# Shaping a helical minibinder against a DUF2642 protein

The starting design is a 94-residue helical minibinder that lays its third helix across a DUF2642 domain-containing protein from Bacteroidota. Structures and outcomes here are all computed, and no experiment supports them.

Target: MDSRITLQVDTSFLEILESCLQQEAKVHLLIDENGLVRMEGLIDGIYKDASGTYIELKEGRRVVISTIVAVNGIFRPEYGEC

Starting design: SELEELIEELEEIVEILEILAENIDENAVPEEMMRRLRRFLRRAKRVISEIKNGNVGGMSEEEVIEEVKKLLKQAKIFIQKILHFLDIYLDQNQ

Structure prediction before any mutation:
């Protein structure tokens, strides 16, 4: 994977997630946690630390943006072909 | 055997995916994804039939098991993608 391409997708996801946070809109996620896992909920906040950017859902769940495969039906390119 | 168990699992998931493909509202899931799903289902059913009939083209049992595991992984991904879109669709059409 070209690191430039991966960075672009993470920025696009961040824009979608920031919009959902601001609008208090439910977000639908597909996450790669040793297989695809579906999650949904309201975002409590978006944070950045030394290991990367992550969100916290209001139920306390933390999701690192690099593990996200899809946000609201918008997929990373490598998963859109399956 | 391991192969028999994997084939049974694949058949069950293929049946679930066929039911989903026949019953999902045309507006719930992108058309391109449905076309890819139908192509996948035709391939999976053909592979299952060939394995059951012994037509494995000189593949070892280990190679057949790995092919079936790849199909299972793909089928499980399709299920999660379809459910992802259905969740979005149902939220939008309360």
């Amino acid at each position: 994977m070209d690191s430039r391409i991966t960075l672009q997708v993470d920025t696009s996801f961040l824009e979608i997630l920031e919009s959902c946070l601001q609008q208090e809109a439910k977000v639908h996620l597909l996450i790669d946690e040793n297989g695809l896992v579906r999650m949904e909920g309201l975002i409590d906040g978006i944070y950045k630390d030394a290991s990367g950017t992550y969100i916290e859902l209001k139920e306390g769940r933390r999701v690192v943006i690099s593990t996200i495969v899809a946000v609201n039906g918008i997929f990373r390119p490598e998963y859109g072909e399956c | 055997s391991e192969l028999e168990e994997l084939i049974e699992e694949l058949e069950e998931i293929v049946e679930i995916l066929e039911i989903l493909a026949e019953n999902i509202d045309e507006n719930a899931v992108p058309e391109e994804m449905m076309r890819r799903l139908r192509r996948f289902l035709r391939r999976a059913k053909r592979v299952i039939s060939e394995i059951k009939n012994g037509n494995v083209g000189g593949m070892s049992e280990e190679e057949v098991i790995e092919e079936v595991k790849k199909l299972l992984k793909q089928a499980k991904i399709f299920i999660q993608k379809i459910l992802h879109f259905l969740d979005i669709y149902l939220d939008q059409n309360q």

Along helix 3, the binder's Ile77, Gln80 and Leu83 meet the target's strand residues Leu36 and Arg38. The binder's His84 nestles against the target's His28, Leu29 and Leu30, while its Lys81, Phe85 and Ile88 cover neighboring loops. Its Asp87 and Asp91 form salt bridges with the target's Arg38 and Lys26, respectively. From helix 2, Arg36 reaches the backbone of the target's Gly80.

Each step modifies the running best, initially this design, and is judged against it.

## The charged patch and the loop contacts

Problem, step 1: Would D87H/D91M help or hurt the predicted interaction?

Solution: Hurt, and badly. The binder's aspartates both sit near the target's Glu40, but they also pair with its Arg38 and Lys26. Histidine and methionine cannot supply that negative charge, which may be why the variant finds no reliable placement. The start remains the running best.

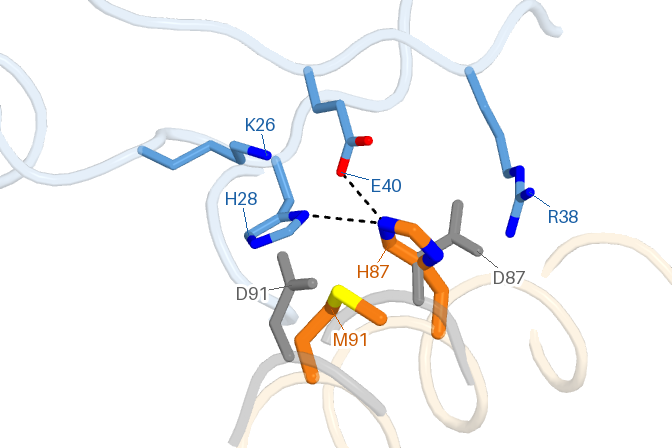
D87H/D91M beside the target's Lys26, His28, Arg38 and Glu40, with old side chains gray, new ones orange and target residues blue. Dashes in these pictures mark polar contacts in a single prediction; the discussion ignores those that don't recur across predictions.

Problem, step 2: Would R36H/Q74A be a setback for this binder?

Solution: No, the prediction more or less stands still, and neither substitution is kept. The binder's shorter His36 gives up the hydrogen bond to the target's Gly80, and Ala74 loses only a glancing contact with the target's Cys82. Both contacts appear dispensable here.

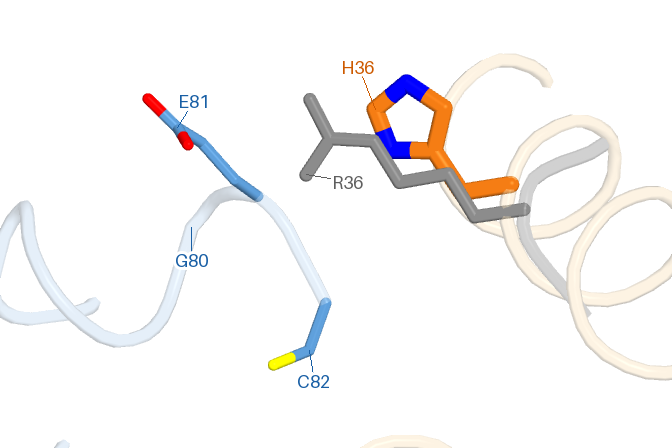
R36H near the target's Gly80, Glu81 and Cys82.

Problem, step 3: If the binder carried M33R/I77N, would its predicted binding get stronger?

Solution: Yes, it would, and this becomes the running best. In helix 2, Met33 makes no lasting contact, whereas Arg33 lies against the target's Phe75 and forms a salt bridge with its Glu78. In helix 3, Asn77 still touches the target's Leu36 and adds a hydrogen bond to its backbone, which isoleucine's side chain cannot do. Either substitution could account for the gain.

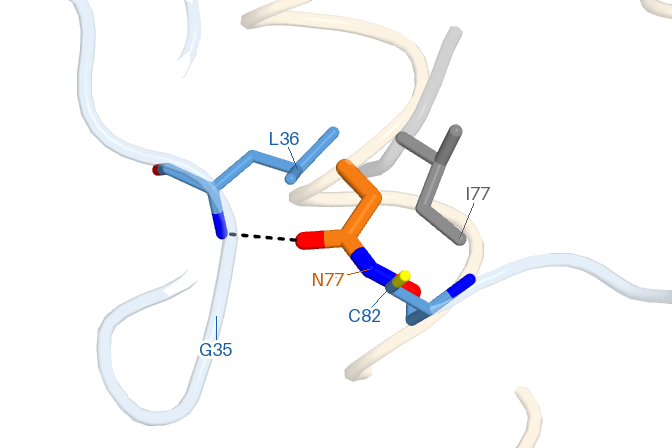
I77N among the target's Gly35, Leu36 and Cys82.

Problem, step 4: Could F85L/D91N weaken the interaction?

Solution: Yes, the model expects it to, so the pair is dropped. The binder's Leu85 still meets the target's Gly73 and Phe75, though with a smaller, nonaromatic surface. Asn91 keeps the hydrogen bond to the target's His28 but loses the salt bridge to its Lys26. Easing the repulsion from the target's Glu40 apparently does not compensate.

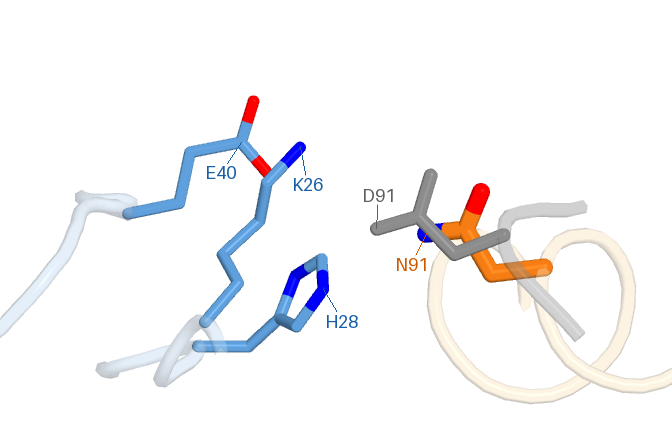
D91N with the target's Lys26, His28 and Glu40.

## Helix 3 around the target's Leu36 and Arg38

Problem, step 5: Does F78L/L83E help or hurt in the model?

Solution: It hurts greatly and is set aside. The binder's Phe78 only grazes the target's Glu81, while Leu83 rests against the target's Arg38. Glutamate might seem a natural partner for arginine, yet no dependable complex emerges. Perhaps leucine's nonpolar surface matters more than a possible charge pair.

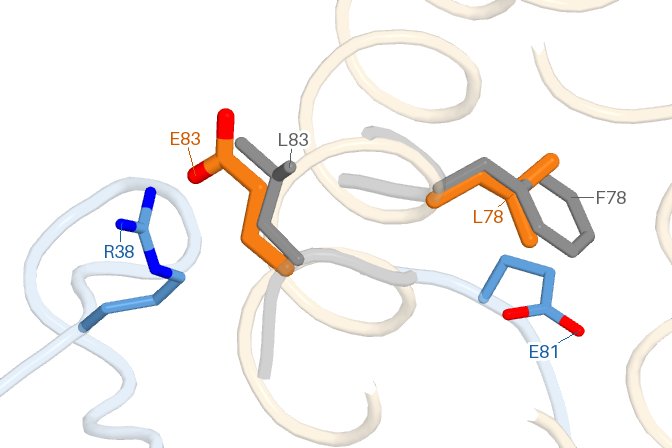
F78L/L83E overlaid on the earlier pose, near the target's Arg38 and Glu81.

Problem, step 6: Would N77I/K81W move the design backward?

Solution: Yes, predicted binding worsens sharply, and the running best stands. Restoring the binder's Ile77 removes the hydrogen bond to the target's Leu36 backbone. Lys81 touches the target's Leu36 and Phe75 and pairs with its Glu78, but bulky Trp81 retains only Phe75. Both losses plausibly contribute.

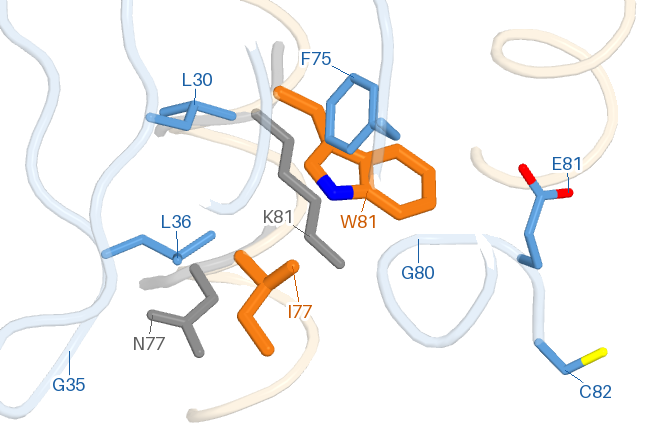
N77I/K81W among the target's Leu30, Leu36, Phe75 and Cys82.

Problem, step 7: With R33M/Q74F, would the computed binding get stronger?

Solution: No, it would stay about the same, so nothing is carried forward. The binder's Met33 gives up arginine's contacts with the target's Phe75 and Glu78, and Phe74 finds no regular partner. Since Arg33 goes at so little apparent cost, Asn77 looks the likelier source of the gain in step 3.

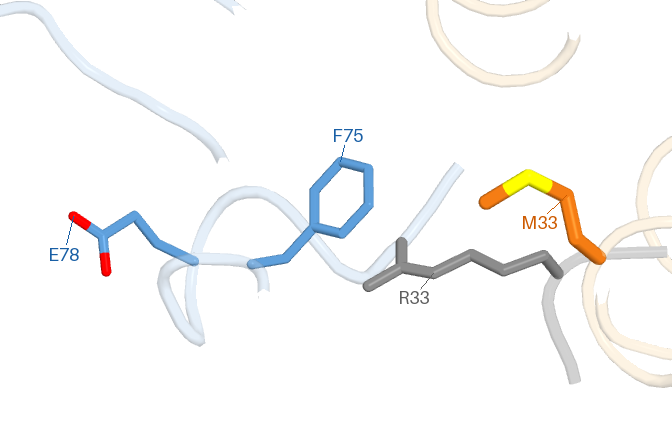
R33M beside the target's Phe75 and Glu78.

Problem, step 8: Could K73H/Q74M weaken the interaction?

Solution: Unlikely; the predicted binding is similar, and the running best is unchanged. The binder's His73 skims the target's Asn34 and Gly35 just as lysine does, and Met74 merely brushes the target's Cys82. Side chains at the fringe probably bury too little surface to matter much.

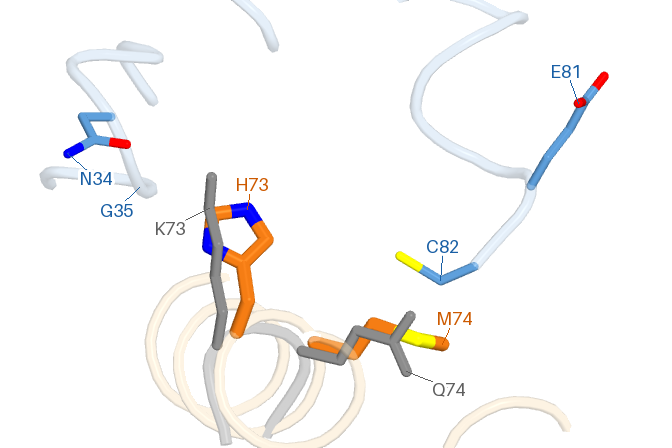
K73H/Q74M near the target's Asn34, Gly35, Glu81 and Cys82.

Problem, step 9: Would N77F/D87S help or hurt the modelled complex?

Solution: Hurt, severely, leaving no trustworthy pose, and the pair is discarded. Phenylalanine cannot make the hydrogen bond from the binder's Asn77 to the target's Leu36, and its ring needs more room. Serine removes the salt bridge from the binder's Asp87 to the target's Arg38. The two effects cannot be separated.

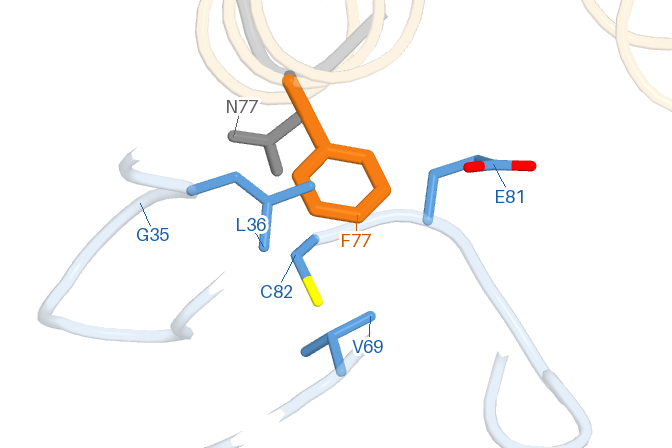
N77F overlaid on the earlier pose, with the target's Gly35, Leu36 and Cys82.

## The surface around the target's His28, Arg38 and Asn72

Problem, step 10: Would R33V/I88T set this binder back?

Solution: Yes, predicted binding falls a long way, and neither substitution stays. The binder's Val33 loses the target's Phe75 and Glu78, only grazing its Ile5. Ile88 spans the target's His28 and Asn72, whereas the smaller, more polar Thr88 reaches just Asn72. Step 7 tolerates losing Arg33, so suspicion falls mainly on threonine.

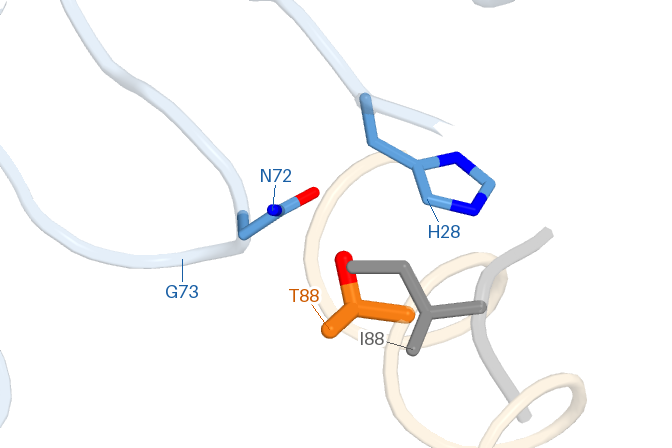
I88T beside the target's His28, Asn72 and Gly73.

Problem, step 11: If the binder carried R36A/L83P, would it be expected to bind more strongly?

Solution: No, far more weakly, with no convincing placement, so the running best holds. The binder's Ala36 cannot keep arginine's salt bridge, now made with the target's Glu78. Proline replaces the leucine lying against the target's Arg38 and, lacking a backbone NH, may also distort helix 3.

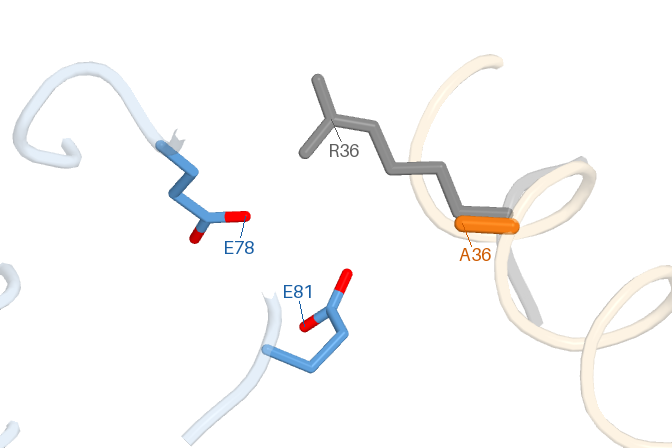
R36A overlaid on the earlier pose, near the target's Glu78 and Glu81.

Problem, step 12: Could Q80R/I88R weaken the interaction?

Solution: Yes, the prediction is much weaker, and the pair is dropped. The binder's Gln80 lies along the target's Leu36 and hydrogen-bonds to its Arg38, so arginine here would bring like charges together. Arg88 puts a long, charged chain where isoleucine fits against the target's His28 and Asn72. Either could explain why the pose becomes uncertain.

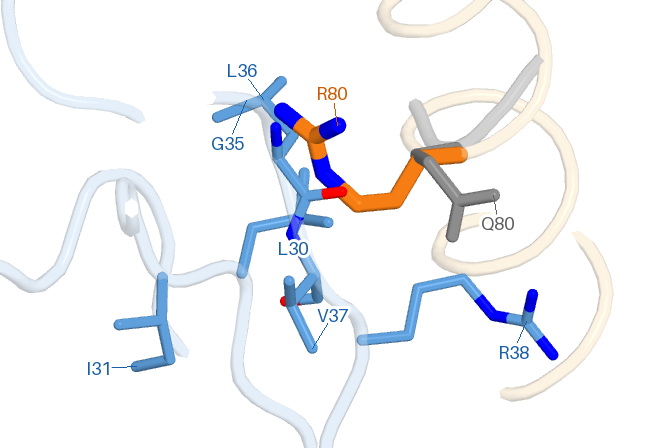
Q80R overlaid on the earlier pose, among the target's Leu30, Leu36 and Arg38.

Problem, step 13: Is H84M/I88E predicted to help or hurt?

Solution: To hurt, by a wide margin, and it is not kept. The binder's His84 sets its ring against the target's His28, Leu29 and Leu30 and hydrogen-bonds to its Gly73 backbone. Methionine offers neither the ring nor that bond, while Glu88 introduces charge in place of a nonpolar contact. The model cannot place this variant with any assurance.

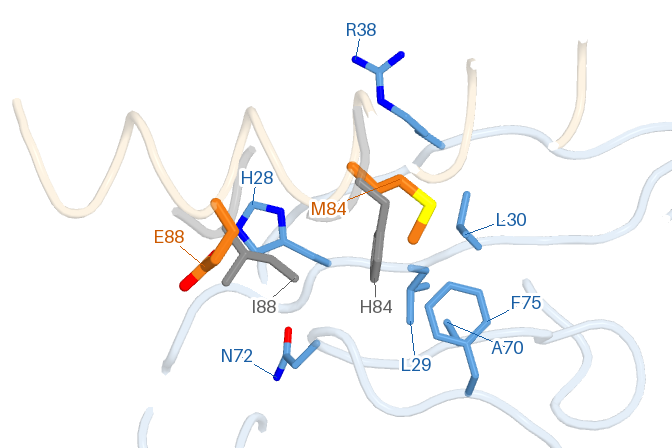
H84M/I88E overlaid on the earlier pose, with the target's His28, Leu29, Leu30 and Asn72.

## Helix 2, helix 3 and the target's terminal segments

Problem, step 14: Would R33E/D87N be a move backward?

Solution: No, the prediction moves forward, giving a new running best. The binder's Glu33 leaves the target's Phe75 and Glu78 and pairs with its Arg4, despite lying near its Glu81. The binder's Glu32 and Arg36 also pick up contacts with that N-terminal segment. Asn87 gives up the salt bridge to the target's Arg38 but no longer sets a negative charge beside its Glu40. Losing that bridge therefore cannot by itself explain steps 1 and 9.

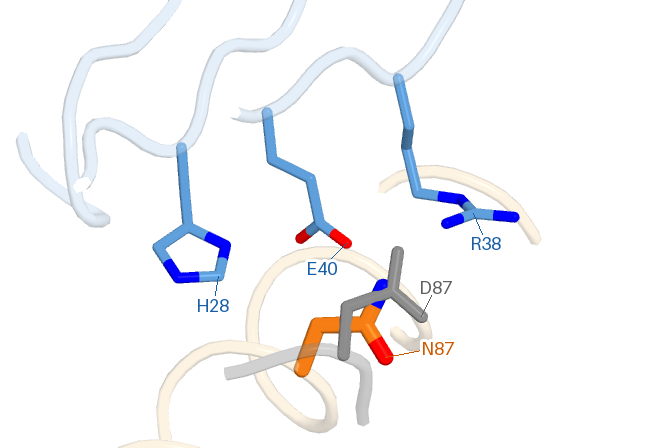
D87N with the target's His28, Arg38 and Glu40.

Problem, step 15: If the binder carried E32V/Q74P, would predicted binding strengthen?

Solution: No, it would weaken instead, and the pair is left behind. The binder's Val32 loses glutamate's contacts with the target's Asp2 and Ser3, and Pro74 retains only a faint touch on the target's Cys82. Contacts with the target's Arg4 and Leu30 disappear too. Earlier replacements at binder position 74 are tolerated, but proline may disturb the helix.

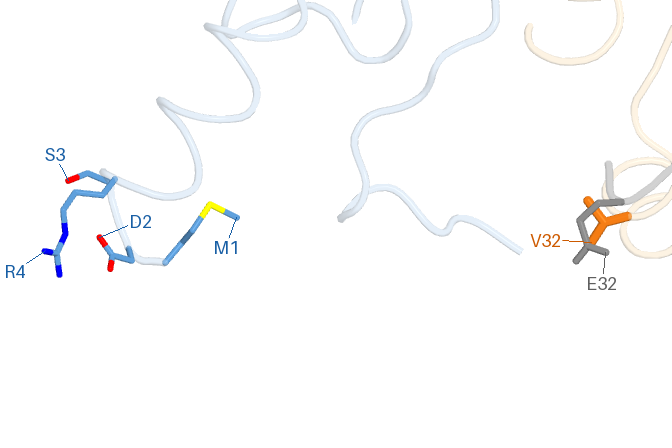
E32V near the target's Met1, Asp2, Ser3 and Arg4.

Problem, step 16: Could R36Y/I88V weaken the interaction?

Solution: Yes, the model expects a large loss and settles on no reliable pose, so the running best stays. The binder's Arg36 now lies against the target's Arg4 and forms a salt bridge with its Glu81, which tyrosine cannot reproduce. Val88 is only one carbon smaller than isoleucine, but that may loosen the fit against the target's His28 and Asn72.

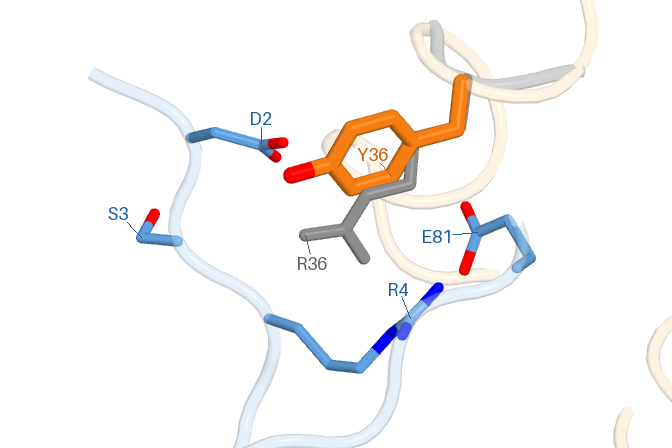
R36Y overlaid on the earlier pose, beside the target's Ser3, Arg4 and Glu81.

Problem, step 17: Would E33R/K81M help or hurt the predicted interaction?

Solution: Help, and it becomes the running best. The binder's Arg33 returns to the target's Phe75 and hydrogen-bonds to its Cys82 backbone, as helix 2 releases the N-terminal segment. Met81 gives up lysine's salt bridge with the target's Glu81 and its reach to Leu30 and Leu36, settling against Phe75 and Cys82. The binder's Phe78 now meets that cysteine too. A flexible, uncharged chain plausibly suits this nonpolar patch, though the credit is shared.

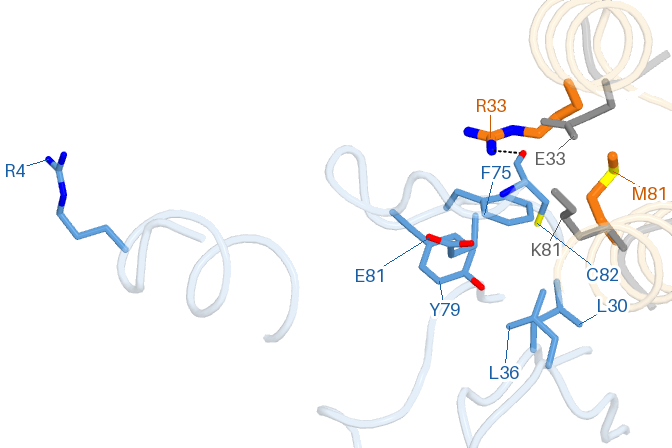
E33R/K81M among the target's Arg4, Phe75, Glu81 and Cys82.

Problem, step 18: Would R33E/L83I send this design backward?

Solution: Yes, predicted binding worsens greatly, no clear pose survives, and the pair is dropped. The binder's Glu33 removes the arginine that holds the target's Phe75 and Cys82, and may face repulsion from the acidic C-terminal segment, although step 14 accommodates it alongside Lys81. Ile83 branches closer to the backbone than leucine and may fit poorly against the target's Arg38.

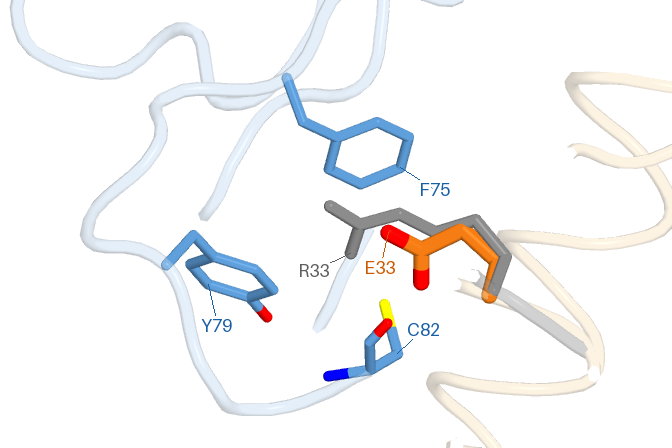
R33E overlaid on the earlier pose, with the target's Phe75, Tyr79 and Cys82.

Problem, step 19: With N77H/F85I, would the computed binding get stronger?

Solution: No, it would weaken substantially, so the running best stands. The binder's His77 touches the target's Leu36 without the backbone hydrogen bond, and Ile85 keeps the target's Phe75 but loses its Gly73. Hydrogen bonds to the target's Asn34 and Cys82 also vanish. New contacts from the binder's Arg36 and His84 apparently fail to compensate.

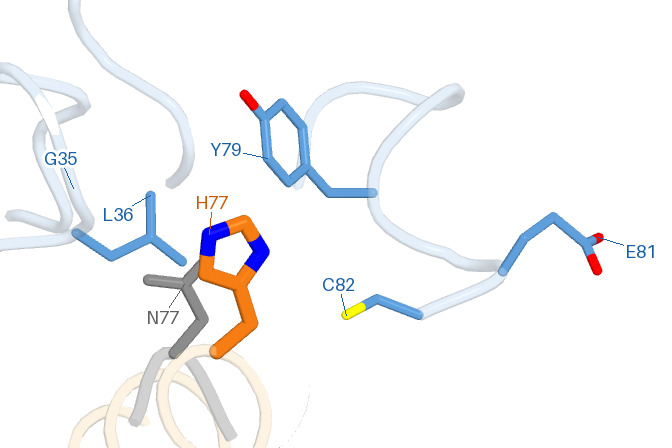
N77H near the target's Gly35, Leu36 and Cys82.

## What this target asks of a binder

The best design overall comes from step 17 and differs from the start by M33R/I77N/K81M/D87N. Its predicted binding is far better, and its interface is modelled with confidence.

Final design: SELEELIEELEEIVEILEILAENIDENAVPEERMRRLRRFLRRAKRVISEIKNGNVGGMSEEEVIEEVKKLLKQAKNFIQMILHFLNIYLDQNQ

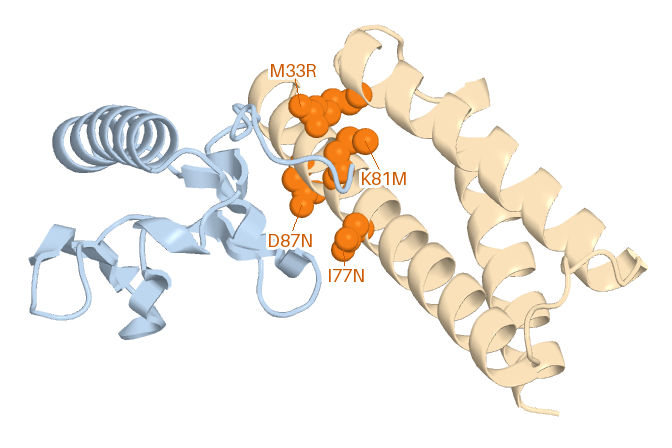
The whole final complex, with the target pale blue, the binder pale orange and side chains that differ from the start as orange spheres.

Because substitutions come in pairs, preferences at single positions remain inferences. The predictions favor a binder whose third helix matches the target closely in shape: Leu83 against the target's Arg38, His84 against its His28 to Leu30 strand, aromatic Phe85 over its Gly73 and Phe75, and Ile88 between its His28 and Asn72. Every variant altering one of these fares worse, even with a similar side chain.

They also favor precisely placed polar groups: the binder's Asn77 for the target's Leu36 backbone, Gln80 for its Arg38, and acidic Asp91 for its Lys26. Neutral Asn87 appears to suit the space near the target's Glu40. Around the target's Phe75 and Cys82, the preferred combination is the binder's Arg33, Phe78 and Met81, although the best charge at position 33 seems to depend on context. Binder positions 73 and 74 leave some room for variation.

The predictions argue against proline in helix 3, bulky rings at binder positions 77 and 81, and new charges or altered branching at 83 and 88.